# Mutations in an antibody Fv designed against a heavy metal transporter

The target is a heavy metal transporter from Burkholderiales, possibly a single domain of it: MIKLSIPDMSCGHCAGVITKTIKELDHDAVIAFDMPARTALLNTTAAQERVVASLADAGYPATVAR

The starting Fv, numbered sequentially along its heavy (H:) and light (L:) chains, is: VH: EVQLVESGGGLVQPGGSLRLSCAASGLTVSRFDMSWVRQAPGKGLEWVSVFSALDNIINADSVKGRFTISRDNSKNTLYLQMNSLRAEDTAVYYCARIKGRGKFDVWGQGTTVTVSS VL: DIQMTQSPSSLSASVGDRVTITCRASQSIDDYLNWYQQKPGKAPKLLIYAASTLQSGVPSRFSGSGSGTDFTLTISSLQPEDFAIYYCQEGPLEYLRATFGPGTKVDIK

Backbone model:
């Protein structure tokens, strides 16, 4: 379980783009968003560095949070 | 380096048609929300249309039914087909990328459309 | 729909002046407010997003504040390259629409 901080995730459309990006890496990924906190909890088999790189490429830079 | 280059502007008579192109480099147009924004001479910025990263298309009411935004992913290019042009469509047309927070963070240089008899 | 207004519509100022421009939304937009600078013959350039966050590469003399309906852009010490038109813009992407303010022209005094 990885917690991501995604400061530019401001609305449901943003969450949709993030979901699309992650699902392209791992179709079976499970994602839970906290929109007020601008965070996502992620369960995936995809490598963490691939996830962060793909989100940055899609315009939603992310960092791993506690 | 991210770059957007518009082309296809020109002089056209009222009722005419024109197609604008926006060639992108340093970004993949299908991964971002891409938009057209126009600016009439001496006036402010007006949002025209968006083709979203989720394949949704929204047009401003002022151009709905006359303008069609489209995207060719193989050419990494955004288009704006403008039909039934009116004098009030005279403007510089910018292509822009939208990122999180709704920010238009990358703009092209613009292409000028003049609708006049 | 959300309507945006800006005040003043234009101003004249000298190099070194502190300049404040206001933007008002017709309904609350939280902090979904961005600011742009446009010089004659050029495309707009993003200055500030999320009301107060400075875009990378933008000088620190630019700052933004506000939330809800009332927002300000401040230039702490006006420089010769700051004479331009400034636009605010709202756009929470939920509806994939954007609205720009009418602009504030900052001229040399």
């Amino acid at each position: 379980m990885i917690k991501l901080s995604i400061p530019d995730m401001s609305c449901g459309h943003c969450a949709g783009v993030i979901t699309k990006t992650i699902k392209e890496l791992d179709h079976d990924a499970v994602i839970a968003f906290d929109m007020p906190a601008r965070t996502a909890l992620l369960n995936t088999t995809a490598a963490q560095e691939r996830v962060v790189a793909s989100l940055a490429d899609a315009g939603y830079p992310a960092t791993v949070a506690r | 380096e991210v770059q957007l280059v518009e082309s296809g502007g020109g002089l056209v008579q009222p009722g005419g048609s024109l197609r604008l192109s926006c060639a992108a480099s340093g970004l993949t147009v299908s991964r971002f929300d891409m938009s057209w924004v126009r600016q009439a001479p001496g006036k402010g910025l007006e949002w025209v249309s968006v083709f979203s990263a989720l394949d949704n298309i929204i047009n401003a009411d002022s151009v709905k039914g006359r303008f069609t935004i489209s995207r060719d992913n193989s050419k990494n290019t955004l288009y704006l087909q403008m039909n039934s042009l009116r004098a009030e469509d005279t403007a510089v047309y910018y292509c822009a990328r939208i990122k999180g927070r709704g920010k238009f963070d990358v703009w092209g240089q613009g292409t000028t459309v003049t609708v006049s008899s | 729909d959300i309507q945006m207004t800006q005040s003043p519509s234009s101003l004249s100022a000298s190099v070194g002046d502190r300049v404040t421009i206001t933007c008002r939304a017709s309904q609350s937009i939280d902090d979904y407010l961005n600011w742009y600078q446009q010089k004659p013959g050029k495309a707009p350039k993003l200055l500030i997003y999320a009301a107060s966050t400075l875009q990378s590469g933008v000088p620190s003399r630019f700052s933004g504040s506000g939330s809800g309906t009332d927002f300000t852009l401040t230039i702490s010490s006006l420089q010769p390259e700051d004479f331009a038109i400034y636009y605010c813009q709202e756009g929470p992407l939920e509806y994939l629409r954007a609205t720009f303010g009418p602009g504030t022209k900052v001229d040399i005094k």

All structures and outcomes described here are computed predictions, not measurements, and real binding may differ.

## Round 1: H:F32N and H:D33V

Both mutations lie in CDR-H1, where H:F32 rests against target D57 and A58, and H:D33 packs against and hydrogen-bonds to target H13. After these mutations, the binder is predicted to bind far more loosely, and the starting design is retained.

The variant cannot be placed reliably on the target. Losing both an aromatic surface and a hydrogen-bond acceptor may unseat the loop, although the two effects cannot be separated.

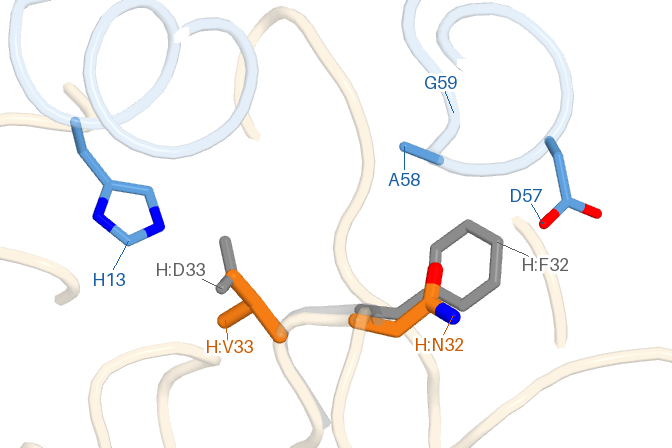
H:F32N and H:D33V are overlaid on the earlier pose near target H13, D57 and A58, with old side chains gray, new ones orange and target residues blue. These views use one predicted model apiece and draw its polar contacts as dashes; the text counts only contacts that most of the models share.

## Round 2: H:F32L and L:L93S

Leucine replaces the ring that meets target D57 and A58, and serine replaces a CDR-L3 leucine lying against target H13. With this pair, predicted binding gets worse, and neither mutation is kept.

H:L32 reaches only target A58, L:S93 makes no lasting contact, and H:R31 loses its salt bridge to target D57. The smaller side chains probably cover the surface less well.

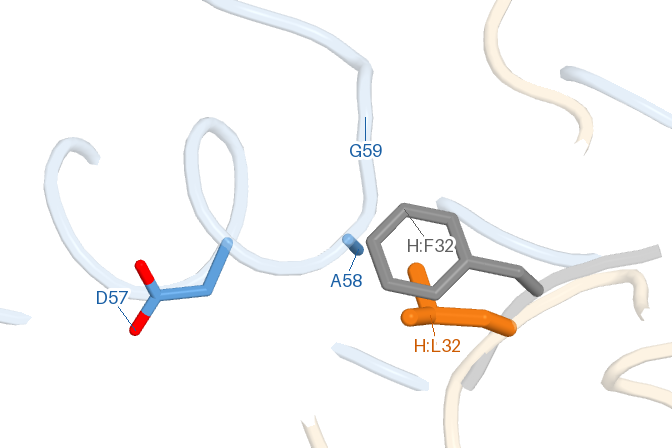
H:F32L is shown beside target D57, A58 and G59.

## Round 3: H:S52N and L:Y49N

H:S52 in CDR-H2 grazes target H13, and the framework residue L:Y49 just reaches target D8. The predicted effect on binding, judged against the best design so far, is a large reduction, so both mutations are dropped.

H:N52 now packs against target H13, while L:N49 has no stable contact. These modest changes do not explain so large a loss.

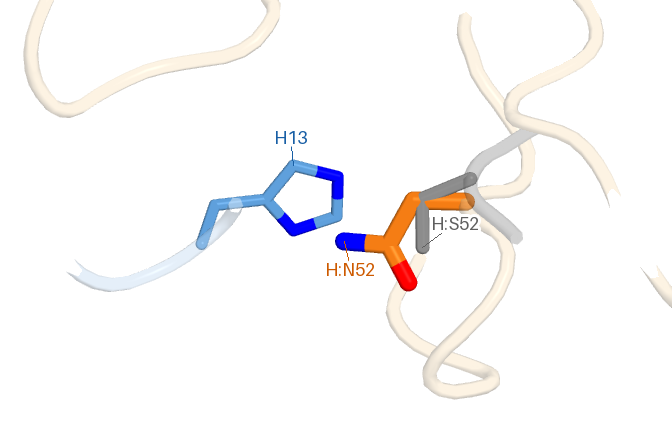
H:S52N is shown beside target H13.

## Round 4: H:F32Y and H:R101K

The ring against target D57 and A58 gains a hydroxyl. In CDR-H3, lysine replaces H:R101, which hydrogen-bonds to the backbone of target P7 and, through its own backbone, to target S10. After these mutations, the binder is expected to bind more loosely, and the starting design stands.

H:Y32 keeps the packing and adds hydrogen bonds to the side chain and backbone of target D57. H:K101 touches target D8 but loses both earlier hydrogen bonds and remains near the like charge of target R38. That loss may outweigh anything the tyrosine offers.

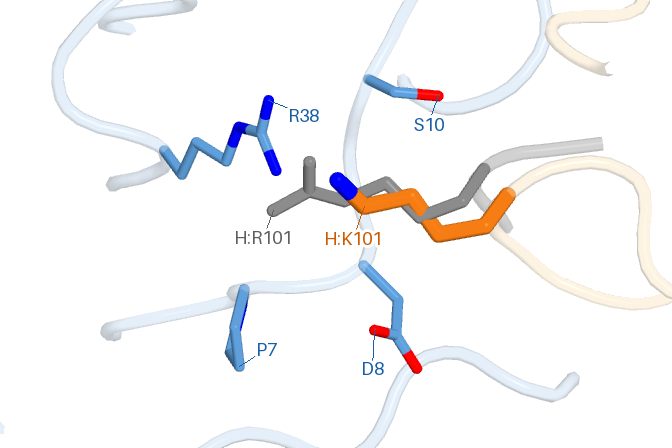
H:R101K is shown with target P7, D8, S10 and R38.

## Round 5: H:F32Y, L:G91M and L:P92D

Tyrosine again replaces the phenylalanine against target D57 and A58, alongside mutations at two CDR-L3 positions with no regular target contact. With this combination, predicted binding gets better, and all three mutations are carried forward.

H:Y32 bonds to target D57 as in round 4, while L:M91 and L:D92 do not engage the target. H:R101 and L:Y32 lose their hydrogen bonds to the backbone of target P7 and S10, respectively. The new hydroxyl may help, as may a reshaped CDR-L3, but no single mutation can be credited.

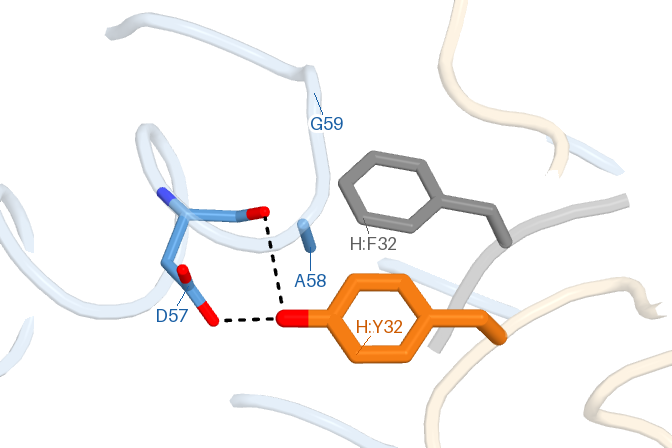
H:F32Y is shown beside target D57, A58 and G59.

## Round 6: H:Y32R, H:D33T and H:R101Y

In the best design so far, H:Y32 bonds to target D57, H:D33 bonds to target H13, and H:R101 forms a salt bridge with target D8. The expected effect of replacing all three is a large reduction in binding, and the variant is discarded.

No dependable binding geometry emerges, plausibly because separate polar anchors are disturbed at once.

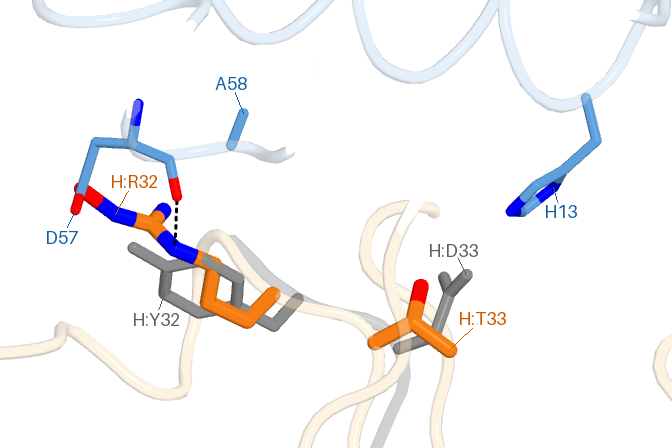
H:Y32R and H:D33T are shown with target H13, D57 and A58.

## Round 7: H:K103L

H:K103 in CDR-H3 pairs with target D8 in the starting design but has no persistent contact in the best design so far. After H:K103L, the binder is predicted to bind tighter, and the mutation is kept.

The leucine makes no persistent contact either, so contacts do not explain the gain. Removing a spare positive charge from a basic loop may favor its bound shape.

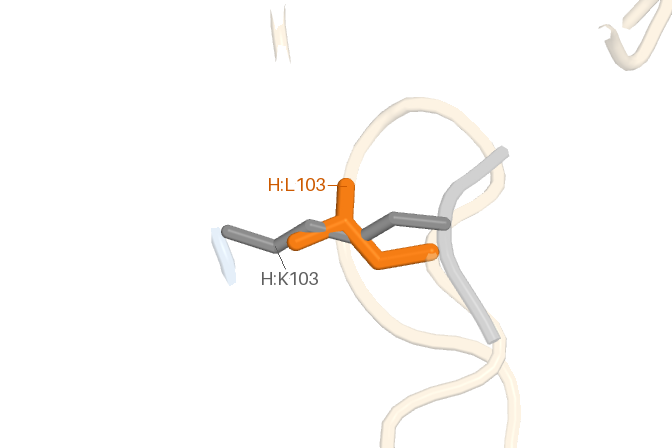
H:K103L is shown with no target residue close enough to draw.

## Round 8: H:V29I

This mutation adds a methylene group to a CDR-H1 residue that does not engage the target. With H:V29I, predicted binding stays about where it was, and valine is retained.

Isoleucine also stays out of the interface, and the loop appears to tolerate its size.

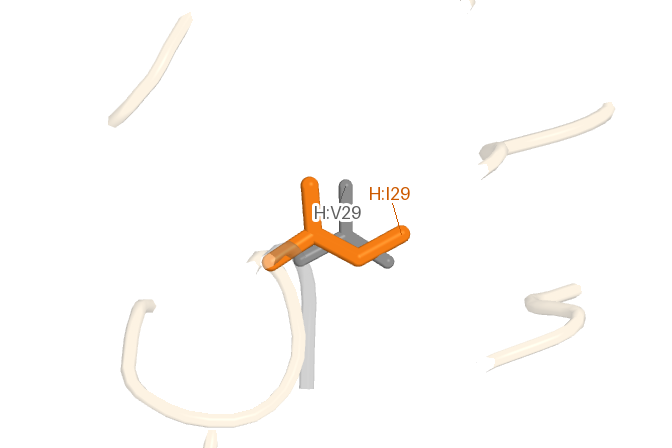
H:V29I is shown with no target residue within drawing range.

## Round 9: L:Y32Q

L:Y32 in CDR-L1 lies against target S10 and hydrogen-bonds to target R38. The modelled effect of glutamine on binding, judged against the best design so far, is roughly neutral, and it is not adopted.

L:Q32 only brushes target S10, while L:L93 gains contact with target C11. Either the tyrosine contributes little or the new packing compensates.

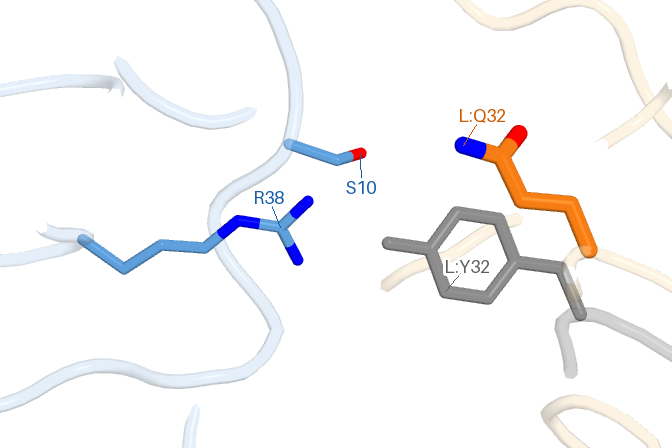
L:Y32Q is shown beside target S10 and R38.

## Round 10: L:Y32D and L:Y95K

Aspartate replaces the tyrosine touching target S10 and R38, and lysine replaces a CDR-L3 tyrosine with no lasting contact. After these mutations, the binder is expected to bind tighter, and both are carried forward.

Neither new residue holds a target contact. L:L93 again gains target C11, but the same change brings no net benefit in round 9, so contacts leave the gain unexplained. Longer-range attraction between L:D32 and target R38 is possible, as is an effect of L:K95 on its loop.

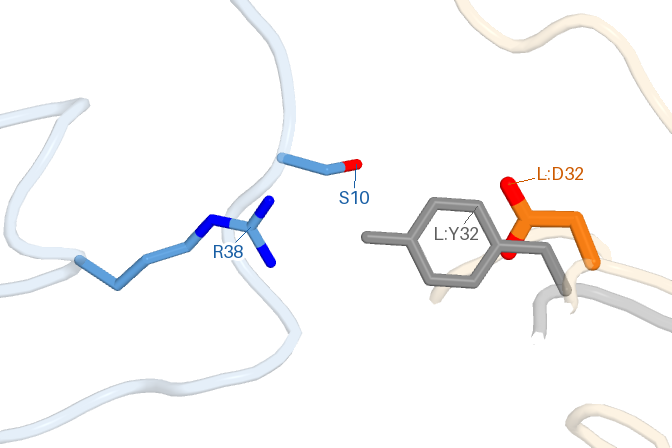
L:Y32D is shown beside target S10 and R38.

## Round 11: H:R101H

H:R101 packs against target D8 and forms a salt bridge with it, close to target R38. With histidine here, predicted binding gets much worse, so arginine stays.

H:H101 still touches target D8, but a hydrogen bond replaces the salt bridge. H:K99 also loses its hold on target D57 and A58, although H:Y32 and H:D33 gain contacts. Given that the lysine variant in round 4 also fares worse, this site may favor arginine's reach and guanidinium group as well as its charge.

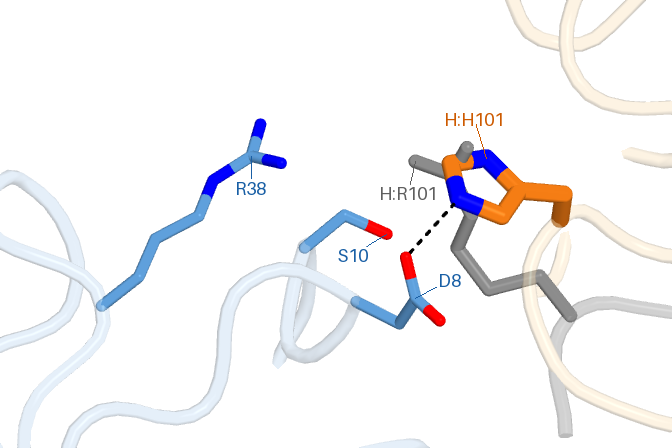
H:R101H is shown with target D8, S10 and R38.

## Round 12: H:D33T, H:S52R and H:G100R

H:D33 bonds to target H13, which H:S52 lightly touches. In CDR-H3, the backbone of H:G100 hydrogen-bonds to target Y60 and the backbone of target A58. The computed effect of these mutations on binding is a large reduction, and none is kept.

The model finds no convincing placement for the variant. Arginines may crowd sites suited to small residues, especially where glycine lets the backbones meet, and the aspartate is lost as well.

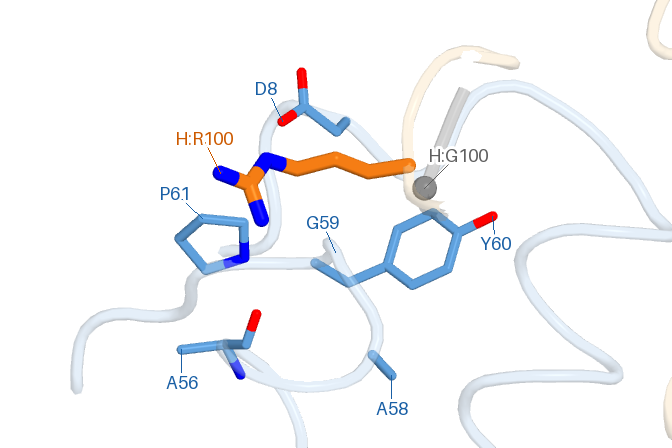
H:G100R is overlaid on the earlier pose near target D8, A58, G59 and Y60.

## Round 13: H:S30P, H:K99Y and H:R101E

The backbone of H:S30 in CDR-H1 bonds to target K20. In CDR-H3, H:K99 lies along target D57, A58 and G59 and bonds to the D57 backbone, while H:R101 pairs with target D8. After these mutations, the binder is predicted to bind far more loosely, and the best design so far is unchanged.

The predicted complex is too uncertain to assign contacts. Glutamate probably repels target D8, while proline and tyrosine could distort their loops.

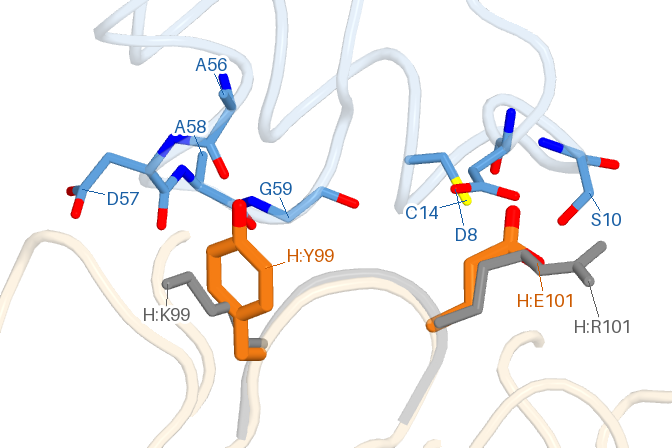
H:K99Y and H:R101E are overlaid on the earlier pose near target D8, S10, D57, A58 and G59.

## Round 14: H:Y32R

H:Y32, which hydrogen-bonds to target D57, is mutated alone. With arginine here, predicted binding gets much worse, and tyrosine is retained.

H:R32 bonds to the backbone of target D57 and A58 and rests on target A58 and G59. H:R31, H:D33 and H:A53 also gain contacts, but H:K99 loses target D57 and A58. The arginine appears to compete with this like-charged lysine for the same patch, at a cost the new contacts do not repay.

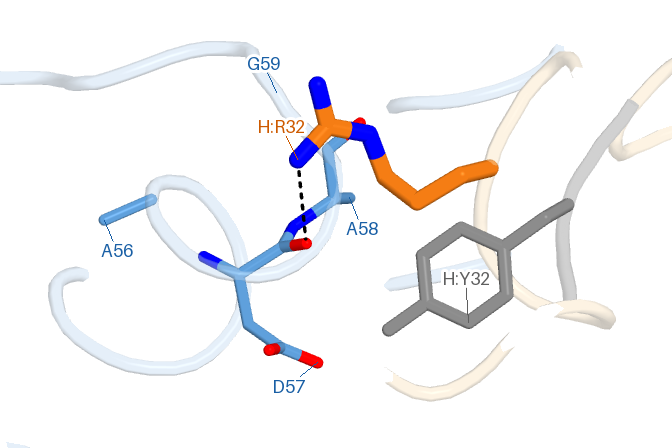
H:Y32R is shown with target A56, D57, A58 and G59.

## Round 15: H:D33S

Serine replaces the aspartate that hydrogen-bonds to target H13. The predicted effect on binding, judged against the best design so far, is a large reduction, so aspartate stays.

H:S33 scarcely reaches the histidine, and H:K99 loses packing against target D57 and A58. The carboxylate probably provides reach and charge that serine lacks, consistent with the poor predictions for variants carrying valine or threonine here.

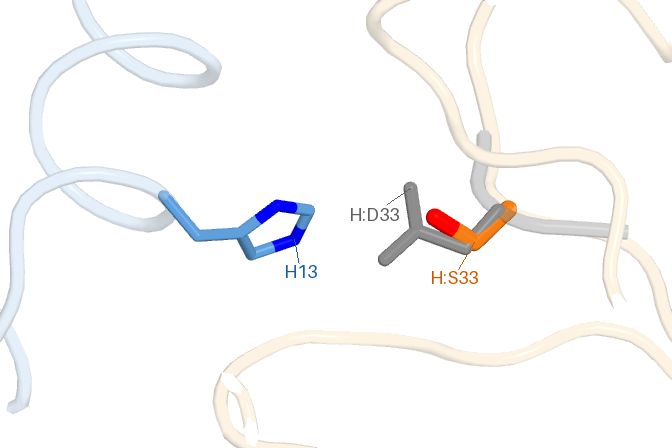
H:D33S is shown beside target H13.

## Final design and target preferences

The best design overall comes from round 10 and carries H:F32Y, H:K103L, L:Y32D, L:G91M, L:P92D and L:Y95K. Its interface is modelled with confidence, and it is predicted to bind far better than the starting design.

Its sequence is: VH: EVQLVESGGGLVQPGGSLRLSCAASGLTVSRYDMSWVRQAPGKGLEWVSVFSALDNIINADSVKGRFTISRDNSKNTLYLQMNSLRAEDTAVYYCARIKGRGLFDVWGQGTTVTVSS VL: DIQMTQSPSSLSASVGDRVTITCRASQSIDDDLNWYQQKPGKAPKLLIYAASTLQSGVPSRFSGSGSGTDFTLTISSLQPEDFAIYYCQEMDLEKLRATFGPGTKVDIK

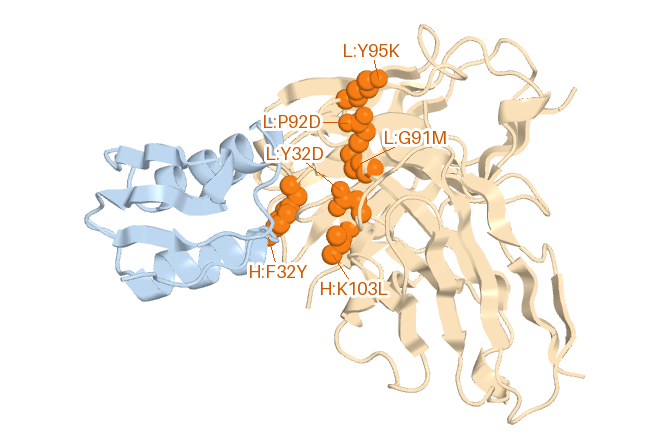
The final complex is shown with the target pale blue, the binder pale orange and side chains that differ from the start as orange spheres.

The predictions favor an interface carried mainly by the heavy chain. Single mutations support an aspartate at H:33 for target H13, an arginine at H:101 for target D8, and a tyrosine over arginine at H:32 for target D57. The models also suggest keeping the long H:K99 side chain along target D57 to G59, and H:G100 for close backbone bonding.

Nonpolar packing comes from H:L54 against target H13, G16, V17 and K20, from L:L96 against target H13, and from L:L93 against target C11, which L:E94 also touches. H:R31 pairs with target E24, and the backbones of H:S30 and H:A53 bond to target K20. None of these positions is tested alone.

Predicted gains come with changes outside the direct contacts: leucine at H:103 and, only in combinations, the light-chain mutations. The predictions disfavor a small neutral residue at H:33, a replacement for H:R101, and an arginine competing with H:K99. Less certainly, they also argue against smaller side chains at H:32 and larger ones at H:52 or H:100.